# A minibinder against a grass arsenate reductase

The binder covered a patch of the glutathione/glutaredoxin-dependent arsenate reductase from Poaceae made up of a β-sheet edge, the adjoining helices and the N-terminal loop. The effects reported here, like the structures behind them, came from computer modelling and might not hold for real binding.

Target sequence: MVRGNHRLAIIDVRDEERSYQAHIAGSHHFDSGSFAARMPELVQAASGKDTLVFHCALSQVRGPTCAQMFSDYLSETKEDSGIKNIMVLERGFNGWEASGQPVCRCTDAPCKGTCC

Starting binder, 64 residues: GPPPSSDEWVTIPIEALREILEADYSAEEILRIIFRYYDERGGKFPRAPEYFRELYEEYRRERQ

Folding the sequences together gives this model.
């Protein structure tokens, strides 16, 4: 049984970094380069979630940009997603790792959250 | 390009996310955890959407 928060999803919008760096356990990879085209897929991945946390490497450009794009998408489609909060993780994955937080190196898509 | 407006998102502290991931907290509980970490940082709340600022001020008043 995977414990943890099941109403929050972490959306990793890093591009190539996801393939050679670690990641936050359970995070969903939606690379920024293909993000716009994959937003319908993200709606499905966010089913049952009320909070989304976006991040890239530093959360300075790609993370905030994709978060805004998805917020606009939900508003334009008028889908009842149940999402109440869209947030950005301070200092991104690099900050998370540098702070000594746990990381996962599995290759599952999506990450199952069980390998850390 | 210009940075996005700070009024368009809430920035979650790293330690808050670590705590939030440990249990099945509701959206309301998540906000209270975030606000607590901002208080621990001396009340230096980053720019955020007006509705989040209002919730933070209400949170602060509840602690009086």
């Amino acid at each position: 049984m995977v414990r943890g928060n099941h109403r929050l999803a972490i959306i990793d919008v890093r591009d190539e970094e996801r393939s050679y760096q670690a990641h936050i356990a359970g995070s969903h990879h939606f690379d920024s380069g293909s993000f716009a085209a994959r937003m319908p897929e993200l709606v499905q991945a966010a089913s049952g979630k009320d909070t989304l946390v976006f991040h890239c490497a530093l959360s300075q450009v790609r993370g905030p940009t994709c978060a805004q794009m998805f917020s606009d998408y939900l508003s334009e489609t008028k889908e009842d997603s149940g999402i109440k909060n869209i947030m950005v993780l301070e200092r991104g994955f690099n900050g998370w790792e540098a702070s000594g937080q746990p990381v996962c190196r599995c290759t599952d898509a999506p990450c199952k959250g069980t390998c850390c | 390009g210009p940075p996005p407006s700070s009024d368009e998102w809430v920035t979650i502290p790293i330690e808050a996310l670590r705590e939030i991931l440990e249990a099945d907290y509701s959206a309301e509980e998540i906000l209270r955890i975030i606000f607590r970490y901002y208080d621990e940082r001396g009340g230096k709340f980053p720019r955020a959407p007006e509705y989040f600022r209002e919730l933070y001020e209400e949170y602060r008043r509840e602690r009086q």

In the starting model, binder residues 10–12 formed a strand paired with target V88 and E90. The binder's first helix lay across target L8, I10, V53, L89 and W96. The following loop met target N5, H6 and R7, and the second helix ran past target K84 and M87. Each mutant was made from the best design so far and compared with it. All mutations were in the binder.

## The paired strand and the target's N-terminal loop

The combination of V10I, A23G and D24E was predicted to be helpful. Binder I10 kept the contacts of valine with target M87 and V88, and added contact with N85 and backbone hydrogen bonding to I86. G23 lost alanine's backbone hydrogen bond to target N5. E24 gave up aspartate's salt bridge with target R7, instead lying against N5 and H6 and hydrogen bonding to the H6 side chain. Longer strand pairing may have contributed, although no mutation was tested alone. All three were carried forward in the new best design so far.

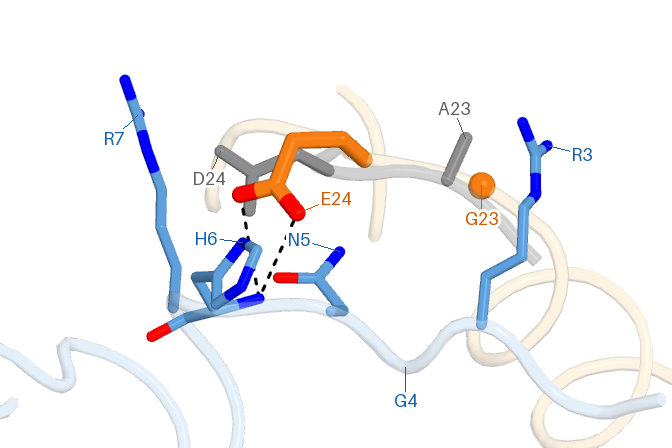
D24E and A23G beside target R3, G4, N5, H6 and R7, with old side chains in gray, new ones in orange and target residues in blue. These views use one predicted model apiece and draw its polar contacts as dashes; the text counts only contacts that most of the models share.

## The first helix and the hydrophobic patch

T11K with L21D was predicted to be very harmful, and the pair was discarded. K11 still touched target E90, as threonine had, and also reached V88. Binder L21 had rested against target V2, I10 and W96, whereas D21 only grazed I10 and the N-terminal loop. Replacing leucine with a short, charged side chain beside a nonpolar surface was the likelier cause.

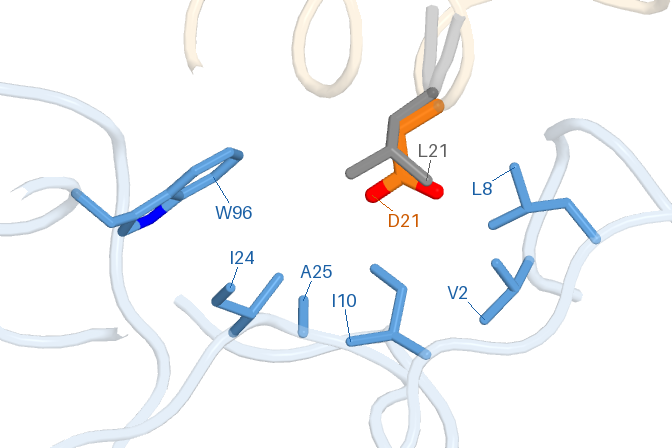
L21D with target V2, L8, I10, I24, A25 and W96.

A mutant carrying I14L, L17V and L31F was predicted to be harmful and was not kept. L14 lost isoleucine's contacts with target R91 and Q101 and its backbone hydrogen bond to E90. The smaller V17 retained target L89 and W96 but no longer reached L8, I10 or V53. F31 made firmer contact than leucine with target N85 and M87, which apparently did not offset the looser fit of the first helix.

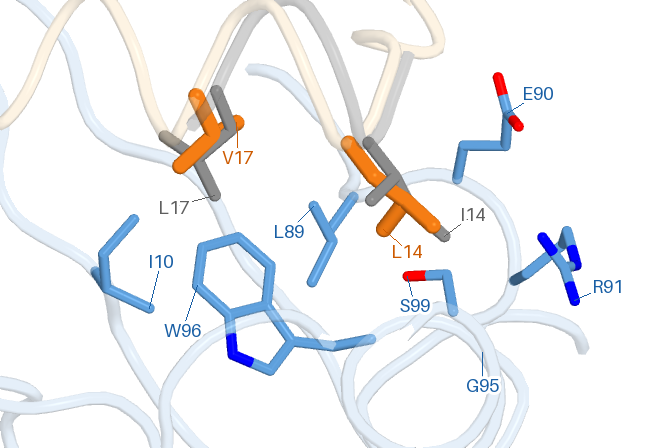
I14L and L17V with target I10, L89, E90, R91, G95 and W96.

L17F together with E24D was also predicted to be harmful, so neither was retained. F17 touched the same target residues as leucine, and D24 recovered the salt bridge to target R7 at the expense of side-chain contacts with N5 and H6. Elsewhere, binder I12 and I14 both lost contact with target L89. The bulkier ring may have displaced these neighbours.

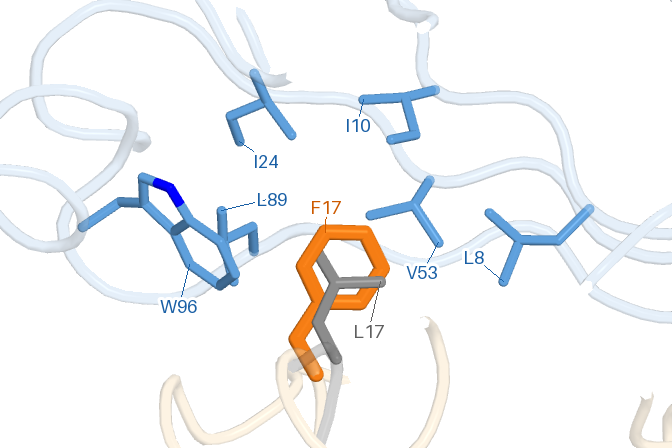
L17F among target L8, I10, I24, V53, L89 and W96.

## The polar borders of the site

For P13K, A27N and L31Q, the prediction was a very harmful effect, and the mutant was dropped. K13 formed a salt bridge with target E90, which proline had only brushed. N27 exchanged alanine's contact with target K84 for contact with D50 and a hydrogen bond to N85. Q31, like leucine, made little contact, while binder L17 lost target V53. The contacts did not readily explain so large a loss, though removing proline or leucine could have destabilized the binder's own fold.

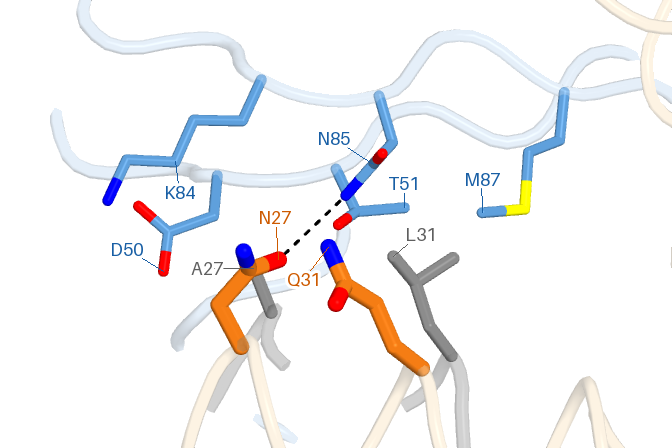
A27N and L31Q near target D50, T51, K84, N85 and M87.

S5G, I14R and E24D were predicted to be harmful as a set and were rejected. G5 lost serine's marginal contact with target Q68, and D24 again paired with target R7. R14 kept target W96 and hydrogen bonded to S99, but lost isoleucine's contacts with L89, E90, G95 and Q101. It also brought a positive charge close to target R91, so both poorer packing and repulsion were plausible costs.

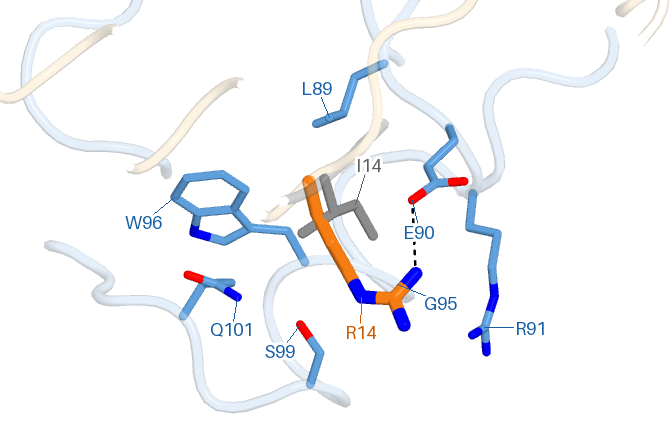
I14R with target L89, E90, R91, G95, W96, S99 and Q101.

Introducing Y25E and A27E was predicted to be harmful, and the best design so far was unchanged. E25 preserved tyrosine's backbone hydrogen bond to target N5. E27 added a salt bridge with target K84 and a hydrogen bond to N85, but sat near the like charge of D50. Binder E24 meanwhile lost its contact with target N5 and its hydrogen bond to the H6 backbone. Repulsion and a disturbed loop may have outweighed the new bonds.

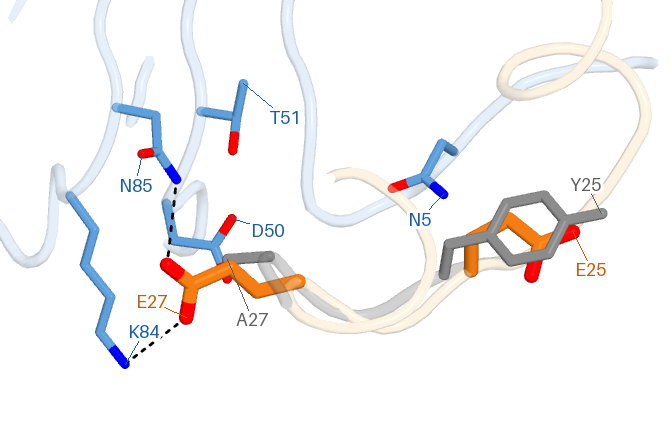
A27E and Y25E with target N5, D50, T51, K84 and N85.

The mutant with E22R, E24D and Y51R was predicted to be harmless, but offered no clear gain and was not adopted. Position 22 hardly met the target with either charge. D24 traded the contacts with target N5 and H6 for the R7 salt bridge. R51 kept tyrosine's hydrogen bond to target N85 and added one to the K84 backbone. These polar borders seemed to accept alternative bonding arrangements.

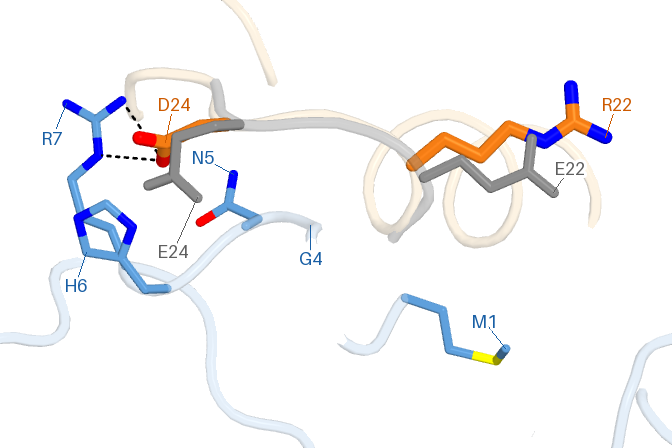
E24D and E22R beside target M1, G4, N5, H6 and R7.

## The core and its neighbouring loops

I14E combined with I34L was predicted to be harmful and was set aside. L34 touched target M87 just as isoleucine had. E14 formed a salt bridge with target R91 but lost contact with L89 and the backbone hydrogen bond to E90, and binder R18 lost target W96. Mutants with leucine, arginine and glutamate at position 14 had each lacked that hydrogen bond, suggesting that isoleucine's shape mattered more than charge pairing.

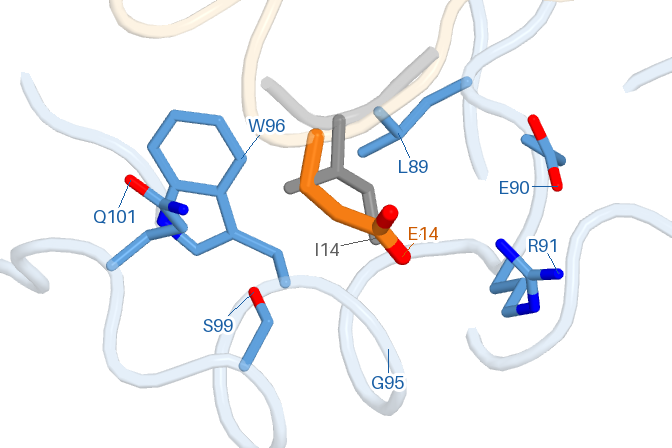
I14E with target L89, E90, R91, G95, W96 and Q101.

I12A and P13N were jointly predicted to be harmful and were not carried forward. A12 maintained the backbone pairing with target V88 and E90 and the contact with M87, but no longer reached L89. N13 remained as peripheral as proline. Binder I14 also lost target L89, and binder L17 lost target I10, consistent with a smaller side chain loosening the core.

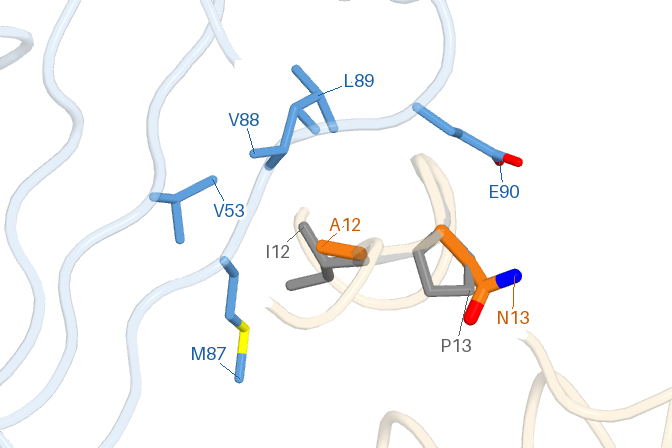
I12A and P13N alongside target V53, M87, V88, L89 and E90.

A very harmful effect was predicted for I12V, L17I and Y25N, which were discarded. V12, like alanine, kept the strand pairing but fell short of target L89. I17 lost leucine's contacts with target L8 and I10, and N25 lost the backbone hydrogen bond to target N5. The first two substitutions were chemically conservative, yet length and branching probably mattered in this patch. The share due to Y25N could not be separated.

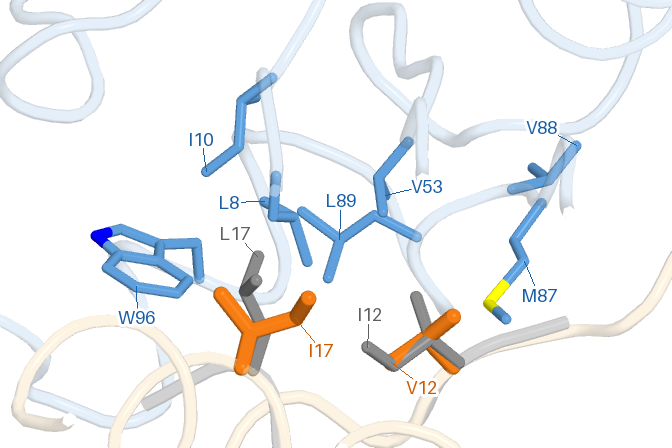
I12V and L17I with target L8, I10, V53, M87, V88, L89 and W96.

E22N with E24L was predicted to be harmless, leaving the best design so far in place. N22 had no stable target contact, where glutamate had only grazed R3. L24 lay against target N5 and lacked glutamate's hydrogen bonds to H6. Those bonds therefore appeared dispensable, perhaps because water competes well for exposed polar groups.

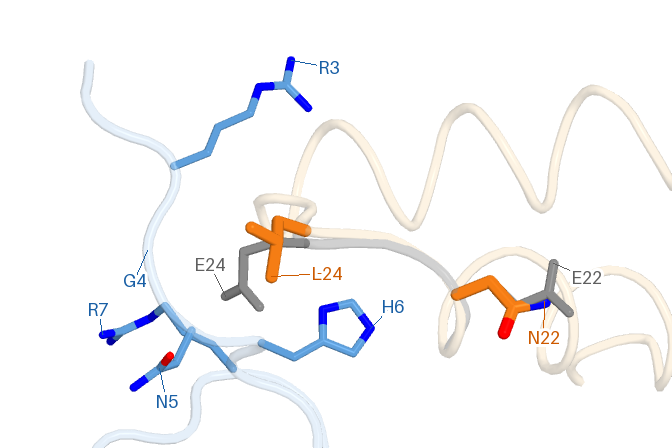
E24L and E22N beside target R3, G4, N5, H6 and R7.

The double substitution L17F and L21F was predicted to be harmful and was rejected. F17 kept leucine's partners and added target I24. F21 retained target I10, reached I24 and A25 and made a backbone hydrogen bond with G4, but lost V2 and W96. As in the earlier F17 mutant, binder I14 lost target L89. The larger rings apparently broadened contact at the expense of fit.

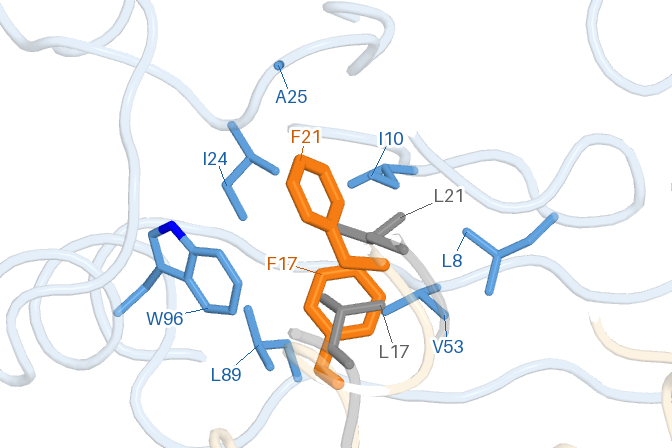
L17F and L21F with target L8, I10, I24, A25, V53, L89 and W96.

P13T, R18K and Y51L together were predicted to be harmful, and none was kept. T13 touched target E90 more firmly than proline had. R18 had lain against target W96, Q101 and P102 and hydrogen bonded to Q101, whereas K18 kept only contact with Q101. L51 lost tyrosine's hydrogen bond to target N85. Arginine's flat guanidinium group may have suited this surface better than lysine's amine, although the other mutations could also have contributed.

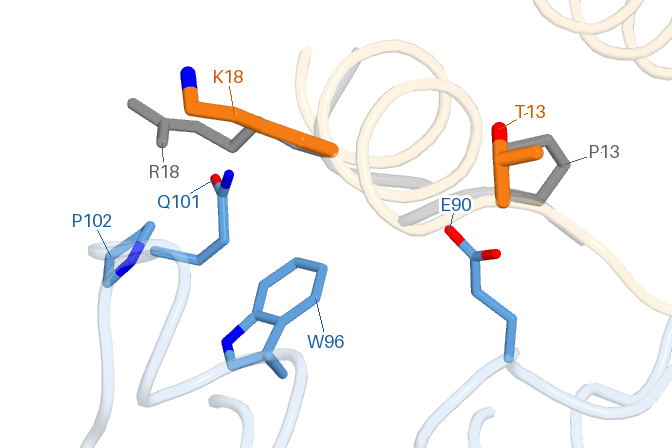
R18K and P13T with target E90, W96, Q101 and P102.

## The flanks of the strand and the N-terminal loop

E8A with F52Y was predicted to be helpful, and this mutant became the best design so far. A8 largely gave up glutamate's contact with target Q68 and lost its hydrogen bond to S71. F52 had made no stable target contact, but Y52 lay against target N85 and hydrogen bonded to it, while binder I10 and Y51 lost their N85 contacts. The added hydroxyl was a plausible source of the gain, though it was not tested alone.

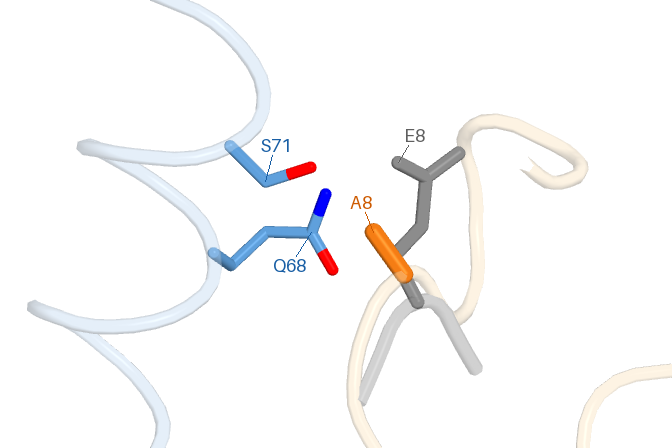
E8A beside target Q68 and S71.

A8E, G23S and E24D were predicted to be harmless overall and were not adopted. E8 regained contact with target Q68, S23 made a backbone hydrogen bond to N5 that glycine lacked, and D24 again favoured R7 over the H6 side chain. Binder L21 lost its contacts with target G4 and W96. That glutamate could return to position 8 without evident cost pointed tentatively to Y52 as the source of the preceding gain.

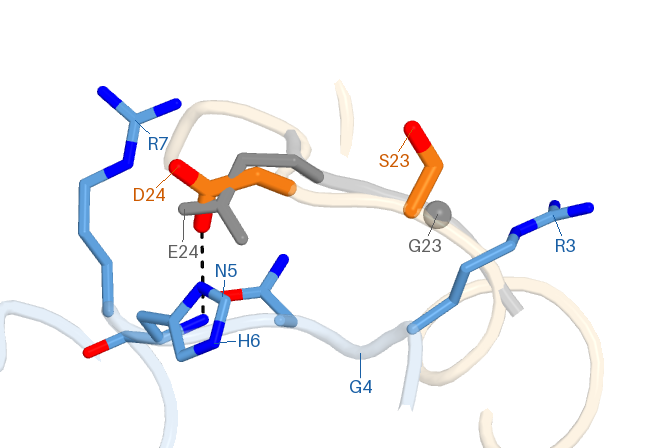
E24D and G23S beside target R3, G4, N5, H6 and R7.

## Requirements of the site

The best design overall carried E8A, V10I, A23G, D24E and F52Y. It was predicted to be a large improvement on the start, and its interface was modelled with confidence.

Final binder: GPPPSSDAWITIPIEALREILEGEYSAEEILRIIFRYYDERGGKFPRAPEYYRELYEEYRRERQ

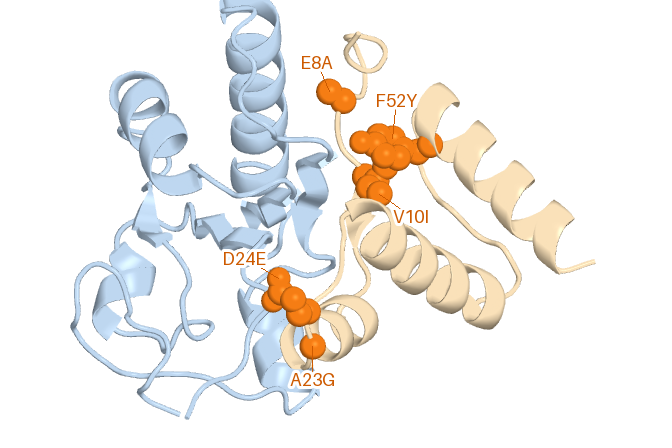
The final complex, with the target in pale blue, the binder in pale orange and side chains that differ from the start as orange spheres.

Because mutations were always made in groups, preferences at single positions remained inferences. The predictions favored a binder strand paired with target I86, V88 and E90, with isoleucine at binder positions 10 and 12 covering target M87 and L89. They also favored closely fitted aliphatic side chains on the first helix: I14 against target L89, G95 and W96, L17 across target L8, I10, V53, L89 and W96, and L21 against target I10 and W96. At the edges, the preferred designs had R18 along target W96, Q101 and P102, and Y52 hydrogen bonded to target N85.

Binder positions 22 to 24 appeared tolerant, whereas every mutant that replaced P13, Y25, A27 or L31 fared worse. The predictions argued against shortening position 12, shrinking, rebranching or enlarging position 17, placing a charge at 14 or 21, and giving up hydrophobic fit for an additional salt bridge.